Fitting a nanobody to a Cytophagales ABC transporter

A histidine sits at the start of a loop on this Cytophagales ABC transporter, beside helices rich in leucines and acidic residues. This is the site for our nanobody binder. Every statement about binding here, and every structure, comes from computation rather than experiment.

Target sequence: MLRAENLSFQIGGNRLIDNVSLNLLPGEFTMVLGPNGAGKSTLLKLLTGTETPQQGQVWYGDQLLTSIPLATQARQKAVLSQLLSLPFDLSVAEVVMMGRYPYFDLNPTHLDKQIADDCLEAVGMFSFRTRAFASLSGGEKQKVHLARVLAQLHRQPNDTSVKYLFLDEPISALDIHYQHQILSLVRELAAENMVVFVIVHDINLAFQYAQKVILMDQARIYGIGSADEVLTEAAIEAVFKLKPYFLTHPETGRRVMIC

Starting nanobody: EVQLVESGGGVVQPGGSLRLSCAASGFTFSNYNLYWYRQAAGIERELIARISKGGRIYYVDSVKGRFTISRDNSENTMYLQMNSLRAEDTGLYYCAAYTSKTLLQSGAEYWGQGTLVTVSS

Here is the predicted structure of the unmutated complex.
């Protein structure tokens, strides 16, 4: 379980997170929604320890996050970010192997290589393993990064520990086919004793995939719960300044929002 | 006891052919990804071919078009047909089997002892 208690963070008088408390459970696929500037990415940074809160604390299970050694954190959590600068000559296999770096010093073992290969197979990218990463499409790059994250969180046969996965807008630039492939895979990962925290923009994907929604507005949590409980007409109007119109999907019964 | 046993190695002239076999005992191949690795003298083992449990096949560029990997789950055997052999194909050839229990959890990994292939004139 991840627990955050009364988190606050500001820069230069700008309040980016204002007294935020939440719990994230293993097995729970959590999506974070809200307008730009609501604090979504800052909250992710506080929950991962990339930034230190000025007030409040974050707990991974029974341990305070700041008390966990960085090497241990690297084996417990993975963050998918678009900002990693990669050499142009890295192969797909080499990018995925970066996920195994917390598990070896000098050279990967054959097991590390087999794990990385299996993760590439899981995202449908194994045949590209020797191709230059820079030559891939945006959707293909994102699938390779997901394989890297899978490799980082991979468990040995007797490991029952909770793992933590944080994805910052993992689908925002992808064709709709790739969006659903990635979200379906990440939802399966949640069922493997994993806390999953995903920042997205599309409210309808929350109705389709989210087991839990955090709606953020103005540096605070506006609502937290199921998509149907949180993403109401009143909440959408208050947070996004839009009047929504809700439909019911004829085959699934799922709520669908249009504006 | 779980074993993988390679056979079919030997000495061959450049341009020749060999067929390697890898037989499993103590487990069945059906849920395993299967691999051929090659180790030249003084170099670490390198992957040369893979056949997944779902039948997807991969070759490194240096053997593509010359080598063919296959599996026969009913005989618990994997094969590597090596054609148009070159001097740089000389090395110790290992089979390996790997499976995962789940998307994020390793299962079993098994290795053979290797079979020597020498390509010389």
């Amino acid at each position: 379980m991840l627990r955050a208690e009364n988190l606050s963070f500001q820069i230069g008088g700008n309040r980016l997170i204002d007294n935020v408390s939440l719990n994230l459970l293993p097995g729970e696929f959590t999506m974070v929604l809200g307008p730009n500037g609501a604090g979504k990415s800052t909250l992710l940074k506080l929950l991962t320890g990339t930034e230190t809160p000025q007030q409040g604390q974050v707990w991974y299970g029974d341990q305070l996050l700041t008390s966990i050694p960085l090497a241990t954190q690297a084996r417990q959590k993975a963050v998918l970010s678009q900002l990693l600068s990669l050499p142009f000559d890295l192969s797909v296999a080499e990018v995925v192997m970066m996920g195994r770096y917390p598990y070896f010093d000098l050279n990967p073992t054959h097991l590390d290589k087999q794990i990385a290969d299996d993760c590439l197979e899981a995202v449908g990218m194994f045949s590209f393993r020797t191709r230059a990463f820079a030559s891939l499409s945006g959707g293909e790059k994102q699938k390779v990064h997901l394989a890297r994250v899978l490799a980082q969180l991979h468990r040995q046969p007797n490991d029952t520990s909770v793992k933590y996965l944080f994805l910052d807008e993992p689908i925002s630039a992808l064709d709709i086919h790739y969006q659903h492939q990635i979200l379906s895979l990440v939802r399966e990962l949640a069922a493997e004793n994993m806390v999953v925290f995903v920042i997205v923009h599309d409210i309808n994907l929350a109705f389709q995939y989210a087991q839990k929604v955090i709606l953020m507005d103005q540096a605070r949590i506006y609502g937290i719960g199921s998509a149907d409980e949180v993403l109401t007409e009143a909440a959408i109007e208050a947070v996004f300044k839009l009047k929504p119109y809700f439909l019911t999907h004829p085959e699934t019964g799922r709520r669908v929002m249009i504006c | 006891e779980v074993q993988l046993v390679e056979s079919g190695g030997g000495v061959v002239q450049p341009g020749g052919s060999l067929r390697l076999s890898c037989a499993a005992s103590g487990f069945t191949f059906s849920n395993y990804n299967l691999y051929w690795y090659r180790q030249a003298a003084g170099i670490e083992r390198e992957l040369i071919a893979r056949i997944s449990k779902g039948g997807r096949i991969y070759y490194v560029d240096s053997v593509k078009g010359r080598f063919t990997i296959s599996r026969d789950n009913s005989e618990n055997t994997m094969y590597l047909q090596m054609n148009s052999l070159r001097a740089e194909d000389t090395g110790l050839y290992y089979c390996a089997a790997y499976t995962s229990k789940t998307l994020l959890q390793s299962g079993a990994e098994y290795w053979g002892q290797g079979t020597l292939v020498t390509v010389s004139s």

Numbering runs sequentially along each chain, with no antibody scheme. At the start, the binder's CDR3 lies along the target's H154 loop and nearby helices, while CDR1 and CDR2 face target D118, E121 and F126. Each mutant is compared with its parent, the best design so far, and its swaps are kept only if it does better.

What happens with R56->I/L103->R? Binder R56, in CDR2, grazes target E121, while L103, in CDR3, rests on target L185 and L189 and bonds to E192 through its backbone. Computed binding goes up, and this mutant becomes the parent. R103 keeps both leucine contacts, trades the backbone bond for one to target H154, and adds a salt bridge to E188. I56 still only grazes, so the bridge is a plausible cause, though neither swap is tested alone.

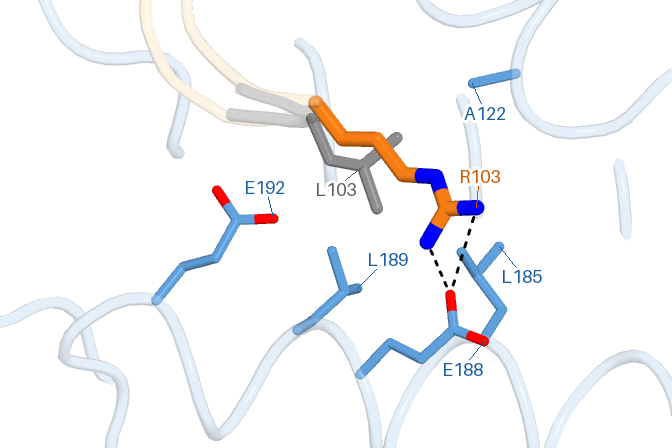
L103->R near target L185, E188 and L189, with the old side chain gray, the new one orange and target residues blue. Here and below, any dashes link polar atoms that lie close in one sampled model; the text follows the consensus of the predictions, so the two can differ.

How does S106->D fare? This CDR3 serine hydrogen-bonds to target H154, pairs backbones with R155 and touches P157. Computed binding goes down sharply, and the model cannot place the binder reliably. A charged group is probably hard to accommodate so close to the loop.

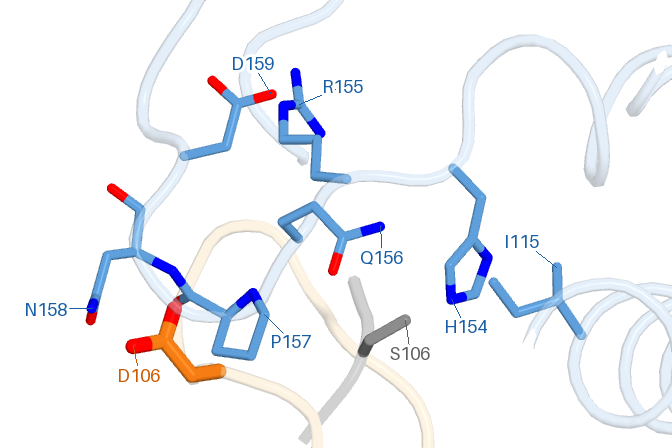
S106->D, overlaid on the parent's pose, near target H154, R155 and P157.

What does R103->G do? The binder's arginine lies across target L185 and L189 and pairs with E188. Computed binding goes down. Glycine loses these contacts and makes only glancing ones, suggesting that arginine's long stem, its charged tip or both are useful.

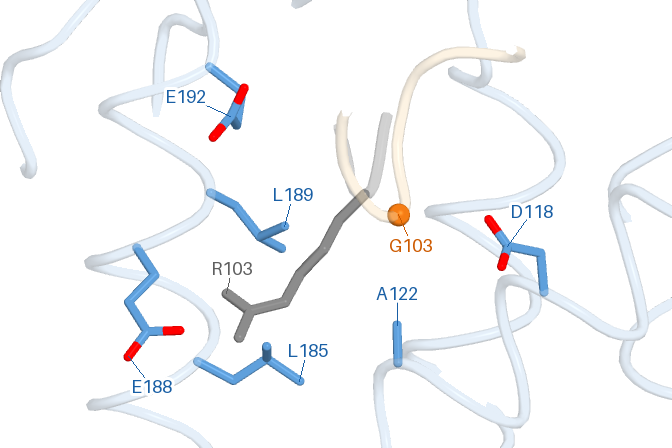
R103->G near target L185, E188 and L189.

What about S106->Y, at the binder serine that bonds to target H154 and R155? Here computed binding goes down. Tyrosine keeps the backbone pairing and reaches target L111, but both bonds to H154 vanish. The added packing apparently cannot replace serine's close polar fit.

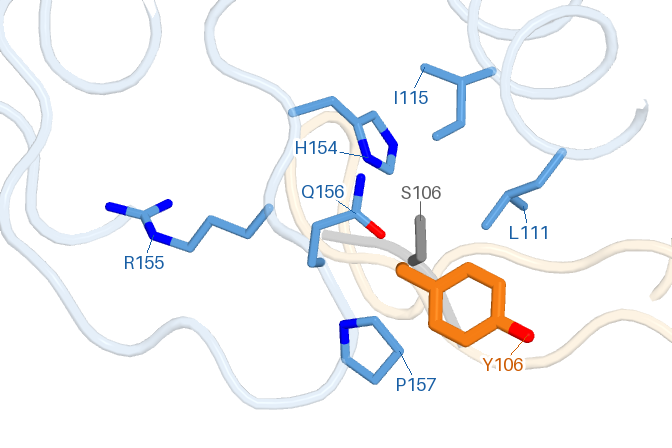
S106->Y near target L111, H154, R155 and P157.

What follows from N33->Y/I56->H? Binder N33, in CDR1, hydrogen-bonds to target D118, and I56 brushes target E121. Computed binding falls steeply, with no dependable pose. Tyrosine may be too bulky beside D118, but either swap could be responsible.

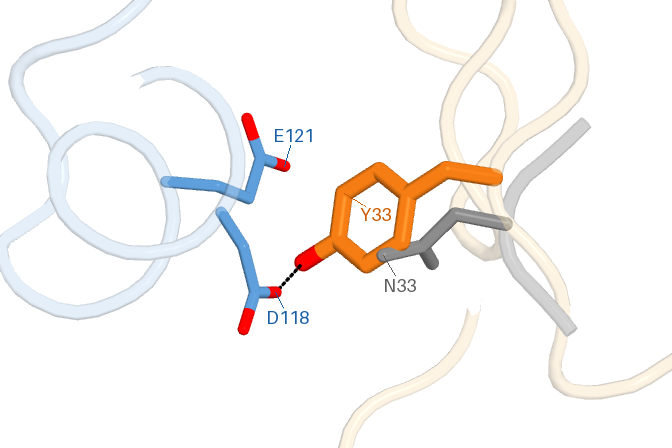
N33->Y near target D118 and E121.

How does the interface respond to E109->Q? This CDR3 glutamate lies against target L111 and Q114. Computed binding rises, giving a new parent. Glutamine keeps that packing and hydrogen-bonds to Q114, as binder Y37 now does too, while binder Y98 reaches target I115. The likely advantage is that a neutral amide can donate hydrogen bonds as well as accept them.

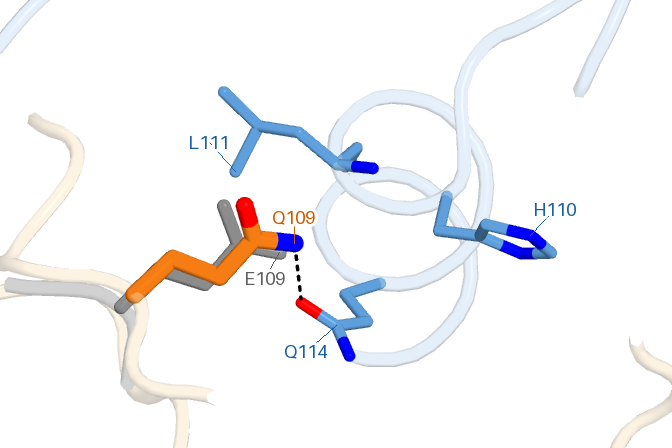
E109->Q near target H110, L111 and Q114.

What is the effect of T102->Q? The CDR3 threonine touches and hydrogen-bonds to target E192. Computed binding goes far down, and the binder's placement becomes uncertain. Glutamine may be too long to make the same bond.

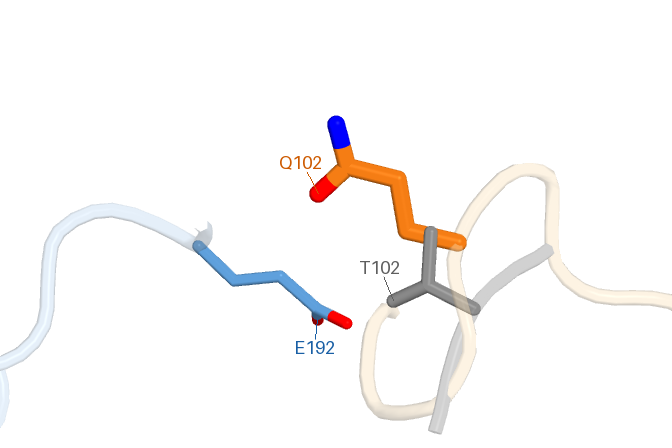
T102->Q beside target E192.

And L104->G? This CDR3 leucine nestles among target L150, L153, L189, E192 and M194, and pairs backbones with R155. The drop in computed binding is large, and no reliable pose emerges. Glycine would leave a mostly hydrophobic pocket empty and could also loosen CDR3.

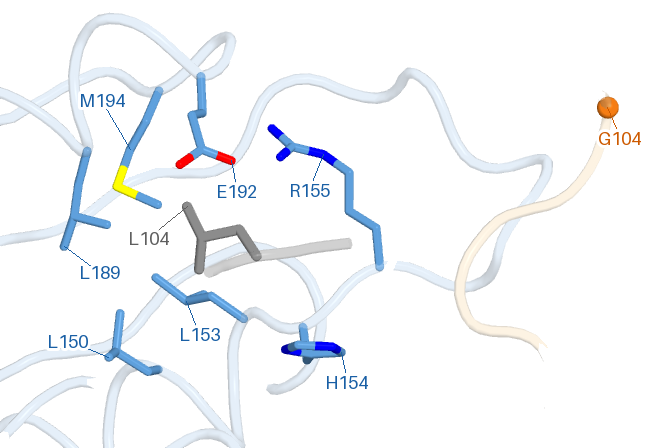
L104->G, overlaid on the parent's pose, among target L150, L153, L189 and M194.

What comes of Y35->Q/S106->H? Binder Y35, in CDR1, leans on target Q114, while S106 bonds to target H154 and R155. Computed binding goes down a long way. Q35 hydrogen-bonds to Q114, and H106 touches target L111 but loses H154. Binder N33 and Y37 also lose their hydrogen bonds. The disturbance seems to spread and cannot be assigned to one swap.

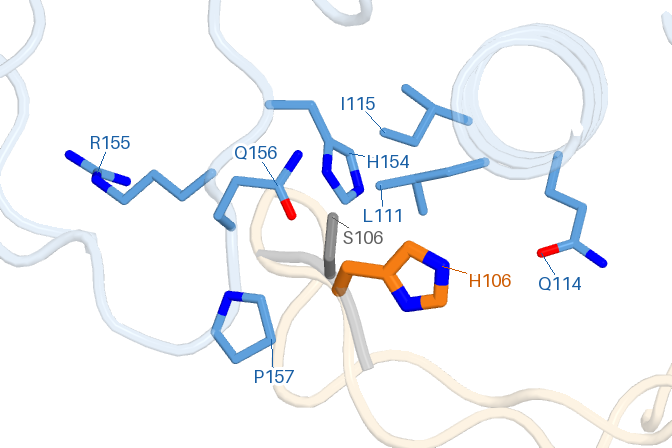
S106->H near target L111, H154 and R155.

Where does Y58->L lead? The CDR2 tyrosine contacts target F126 and R129, hydrogen-bonding to the latter. Computed binding holds about steady, so the parent stays. Leucine touches both residues without the bond, suggesting that packing is the main job here.

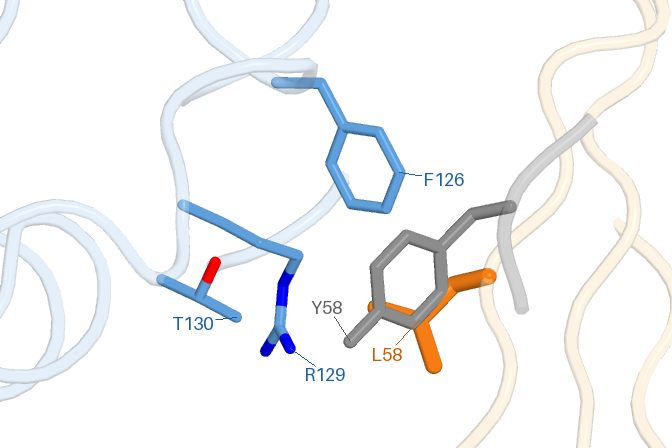
Y58->L near target F126, R129 and T130.

How does Q109->Y compare? The binder's glutamine touches target L111 and hydrogen-bonds to Q114. This time computed binding goes down. Tyrosine keeps only L111, and binder Y37 also lets go of Q114, which supports the idea that an amide helps organize this polar cluster.

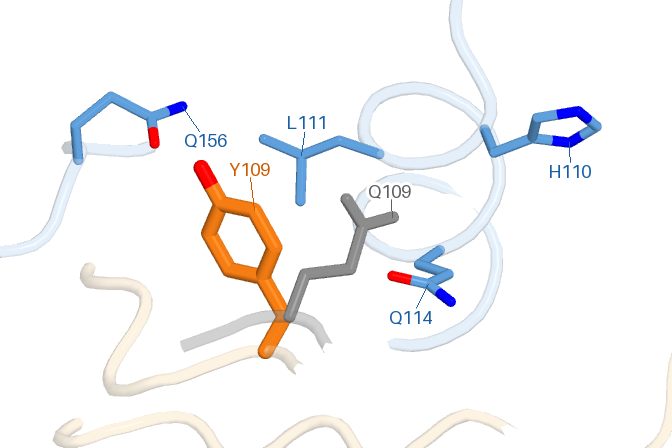
Q109->Y near target H110, L111 and Q114.

What happens with S52->R/Y98->F? Binder S52, in CDR2, hydrogen-bonds to target E121, and Y98, in CDR3, spans target L111, Q114, I115 and D118. Computed binding declines. R52 touches E121 without forming a salt bridge, and F98 retains only Q114. Tyrosine's hydroxyl may help seat its ring, though the arginine could also explain the loss.

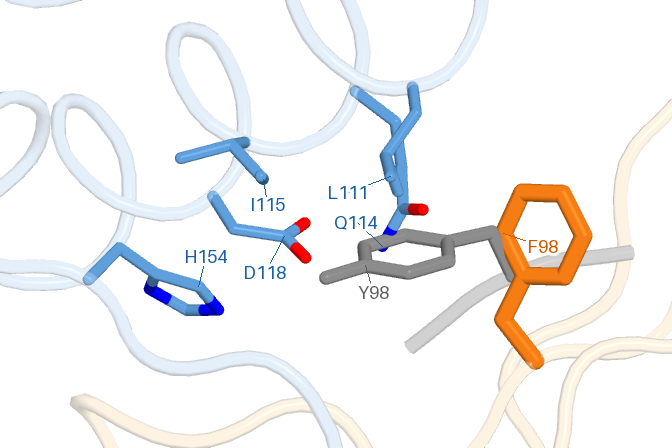
Y98->F near target L111, Q114, I115 and D118.

What does N33->L do, where the binder's asparagine hydrogen-bonds to target D118? Computed binding goes up, and the swap is carried forward. Leucine lies against target D117 and D118, and binder Y35 and R50 gain contacts with D117, although R50 loses its salt bridge to target E121 and binder S100 gives up some hydrogen bonding. A closer fit along the helix probably outweighs those losses.

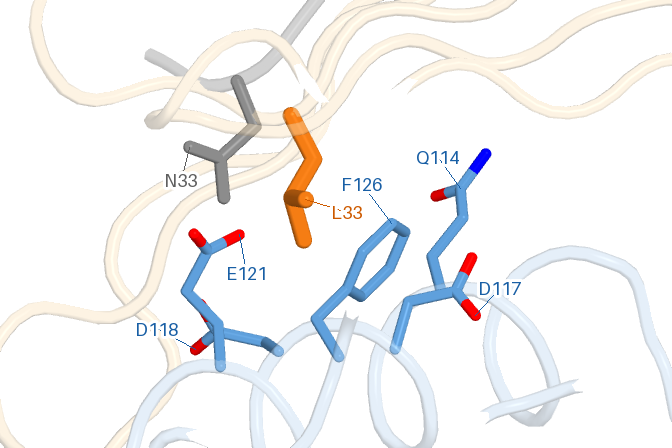
N33->L near target D117, D118 and E121.

How does S52->L/S106->T fare? Binder S52 now touches target F126, while S106 bonds to target H154 and R155 and rests against Q156 and P157. Computed binding drops sharply, leaving no trustworthy pose. Threonine's extra methyl could crowd the loop, or leucine could crowd F126, and this pair cannot tell us which.

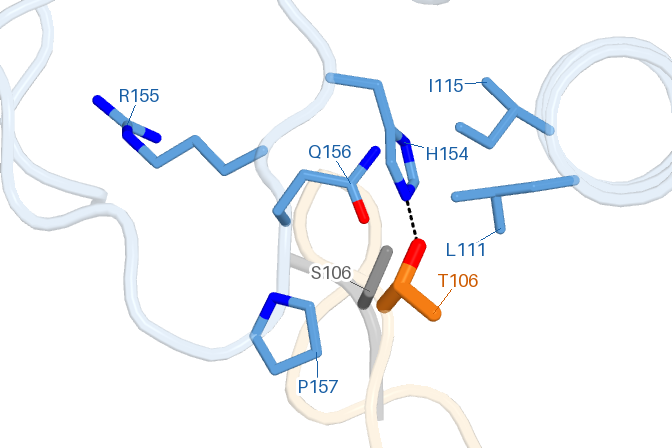
S106->T near target H154, R155, Q156 and P157.

What about Y35->N? The binder's tyrosine now covers target Q114 and D117 and hydrogen-bonds to D117. Computed binding goes down heavily, and the model settles on no clear arrangement. Asparagine is probably too short to do the ring's work.

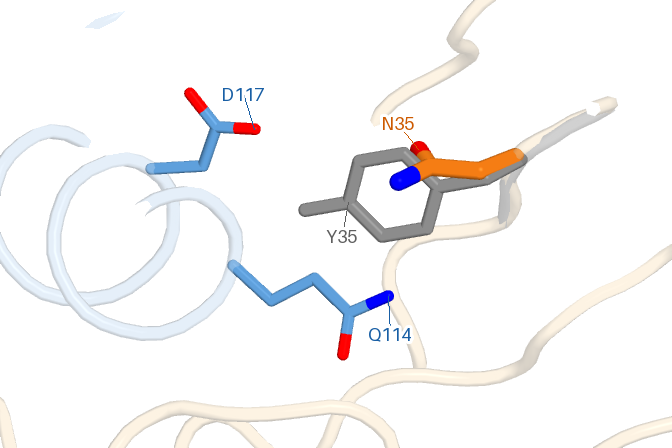
Y35->N, overlaid on the parent's pose, near target Q114 and D117.

What results from I56->F, now that the binder's isoleucine rests on target F126 and S127? Computed binding is essentially unchanged, and I56 stays. Phenylalanine meets the same residues, so its larger ring seems to add little.

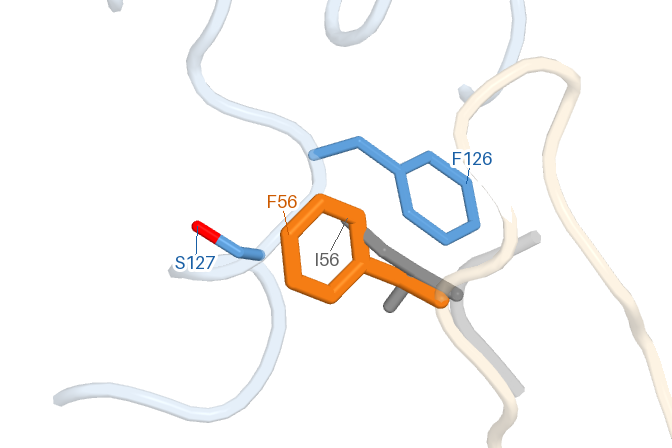
I56->F near target F126 and S127.

How does S100->H turn out? This CDR3 serine hydrogen-bonds to target D118. Computed binding falls far below the parent's, with no credible placement. A ring may not fit where the small hydroxyl sits.

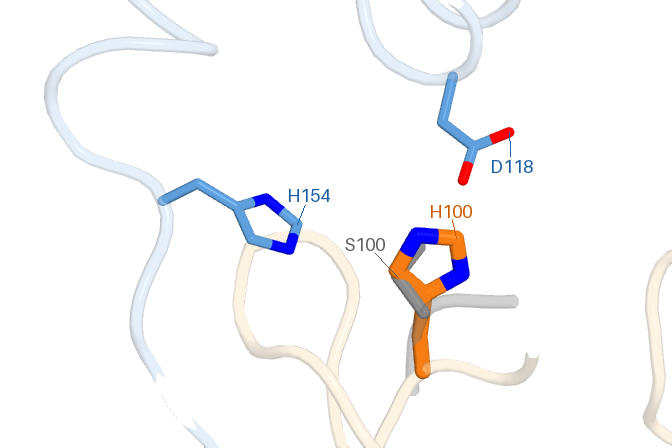
S100->H near target D118 and H154.

The best design carries N33->L/R56->I/L103->R/E109->Q. Its computed binding is far above that of the starting nanobody, and its interface is predicted with moderate confidence.

Final nanobody: EVQLVESGGGVVQPGGSLRLSCAASGFTFSNYLLYWYRQAAGIERELIARISKGGIIYYVDSVKGRFTISRDNSENTMYLQMNSLRAEDTGLYYCAAYTSKTRLQSGAQYWGQGTLVTVSS

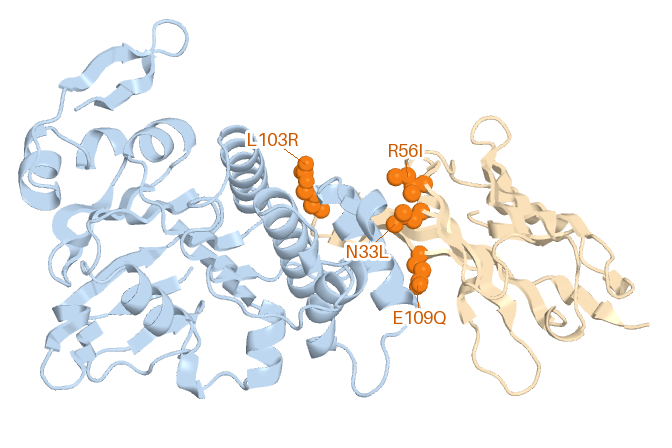
The final complex, with the target pale blue, the binder pale orange and side chains that differ from the start as orange spheres.

Against this target, the predictions favor a closely fitted CDR3. Binder L104 fills the hydrophobic pocket, and R103 covers target leucines while reaching E188. Small hydroxyl side chains suit binder positions 100, 102 and 106, which bond to target D118, E192 and H154 respectively. Along the target helix from L111 to D118, the predictions favor binder tyrosines at 35 and 98, glutamine at 109 and leucine at 33, despite that leucine's acidic neighbors. Binder positions 56 and 58, beside target F126, accept either aliphatic or aromatic side chains of the kinds tried. The swaps to avoid, by these predictions, are glycine at 103 or 104, larger side chains at 100, 102 or 106, an acid at 106, a short amide at 35 and tyrosine at 109.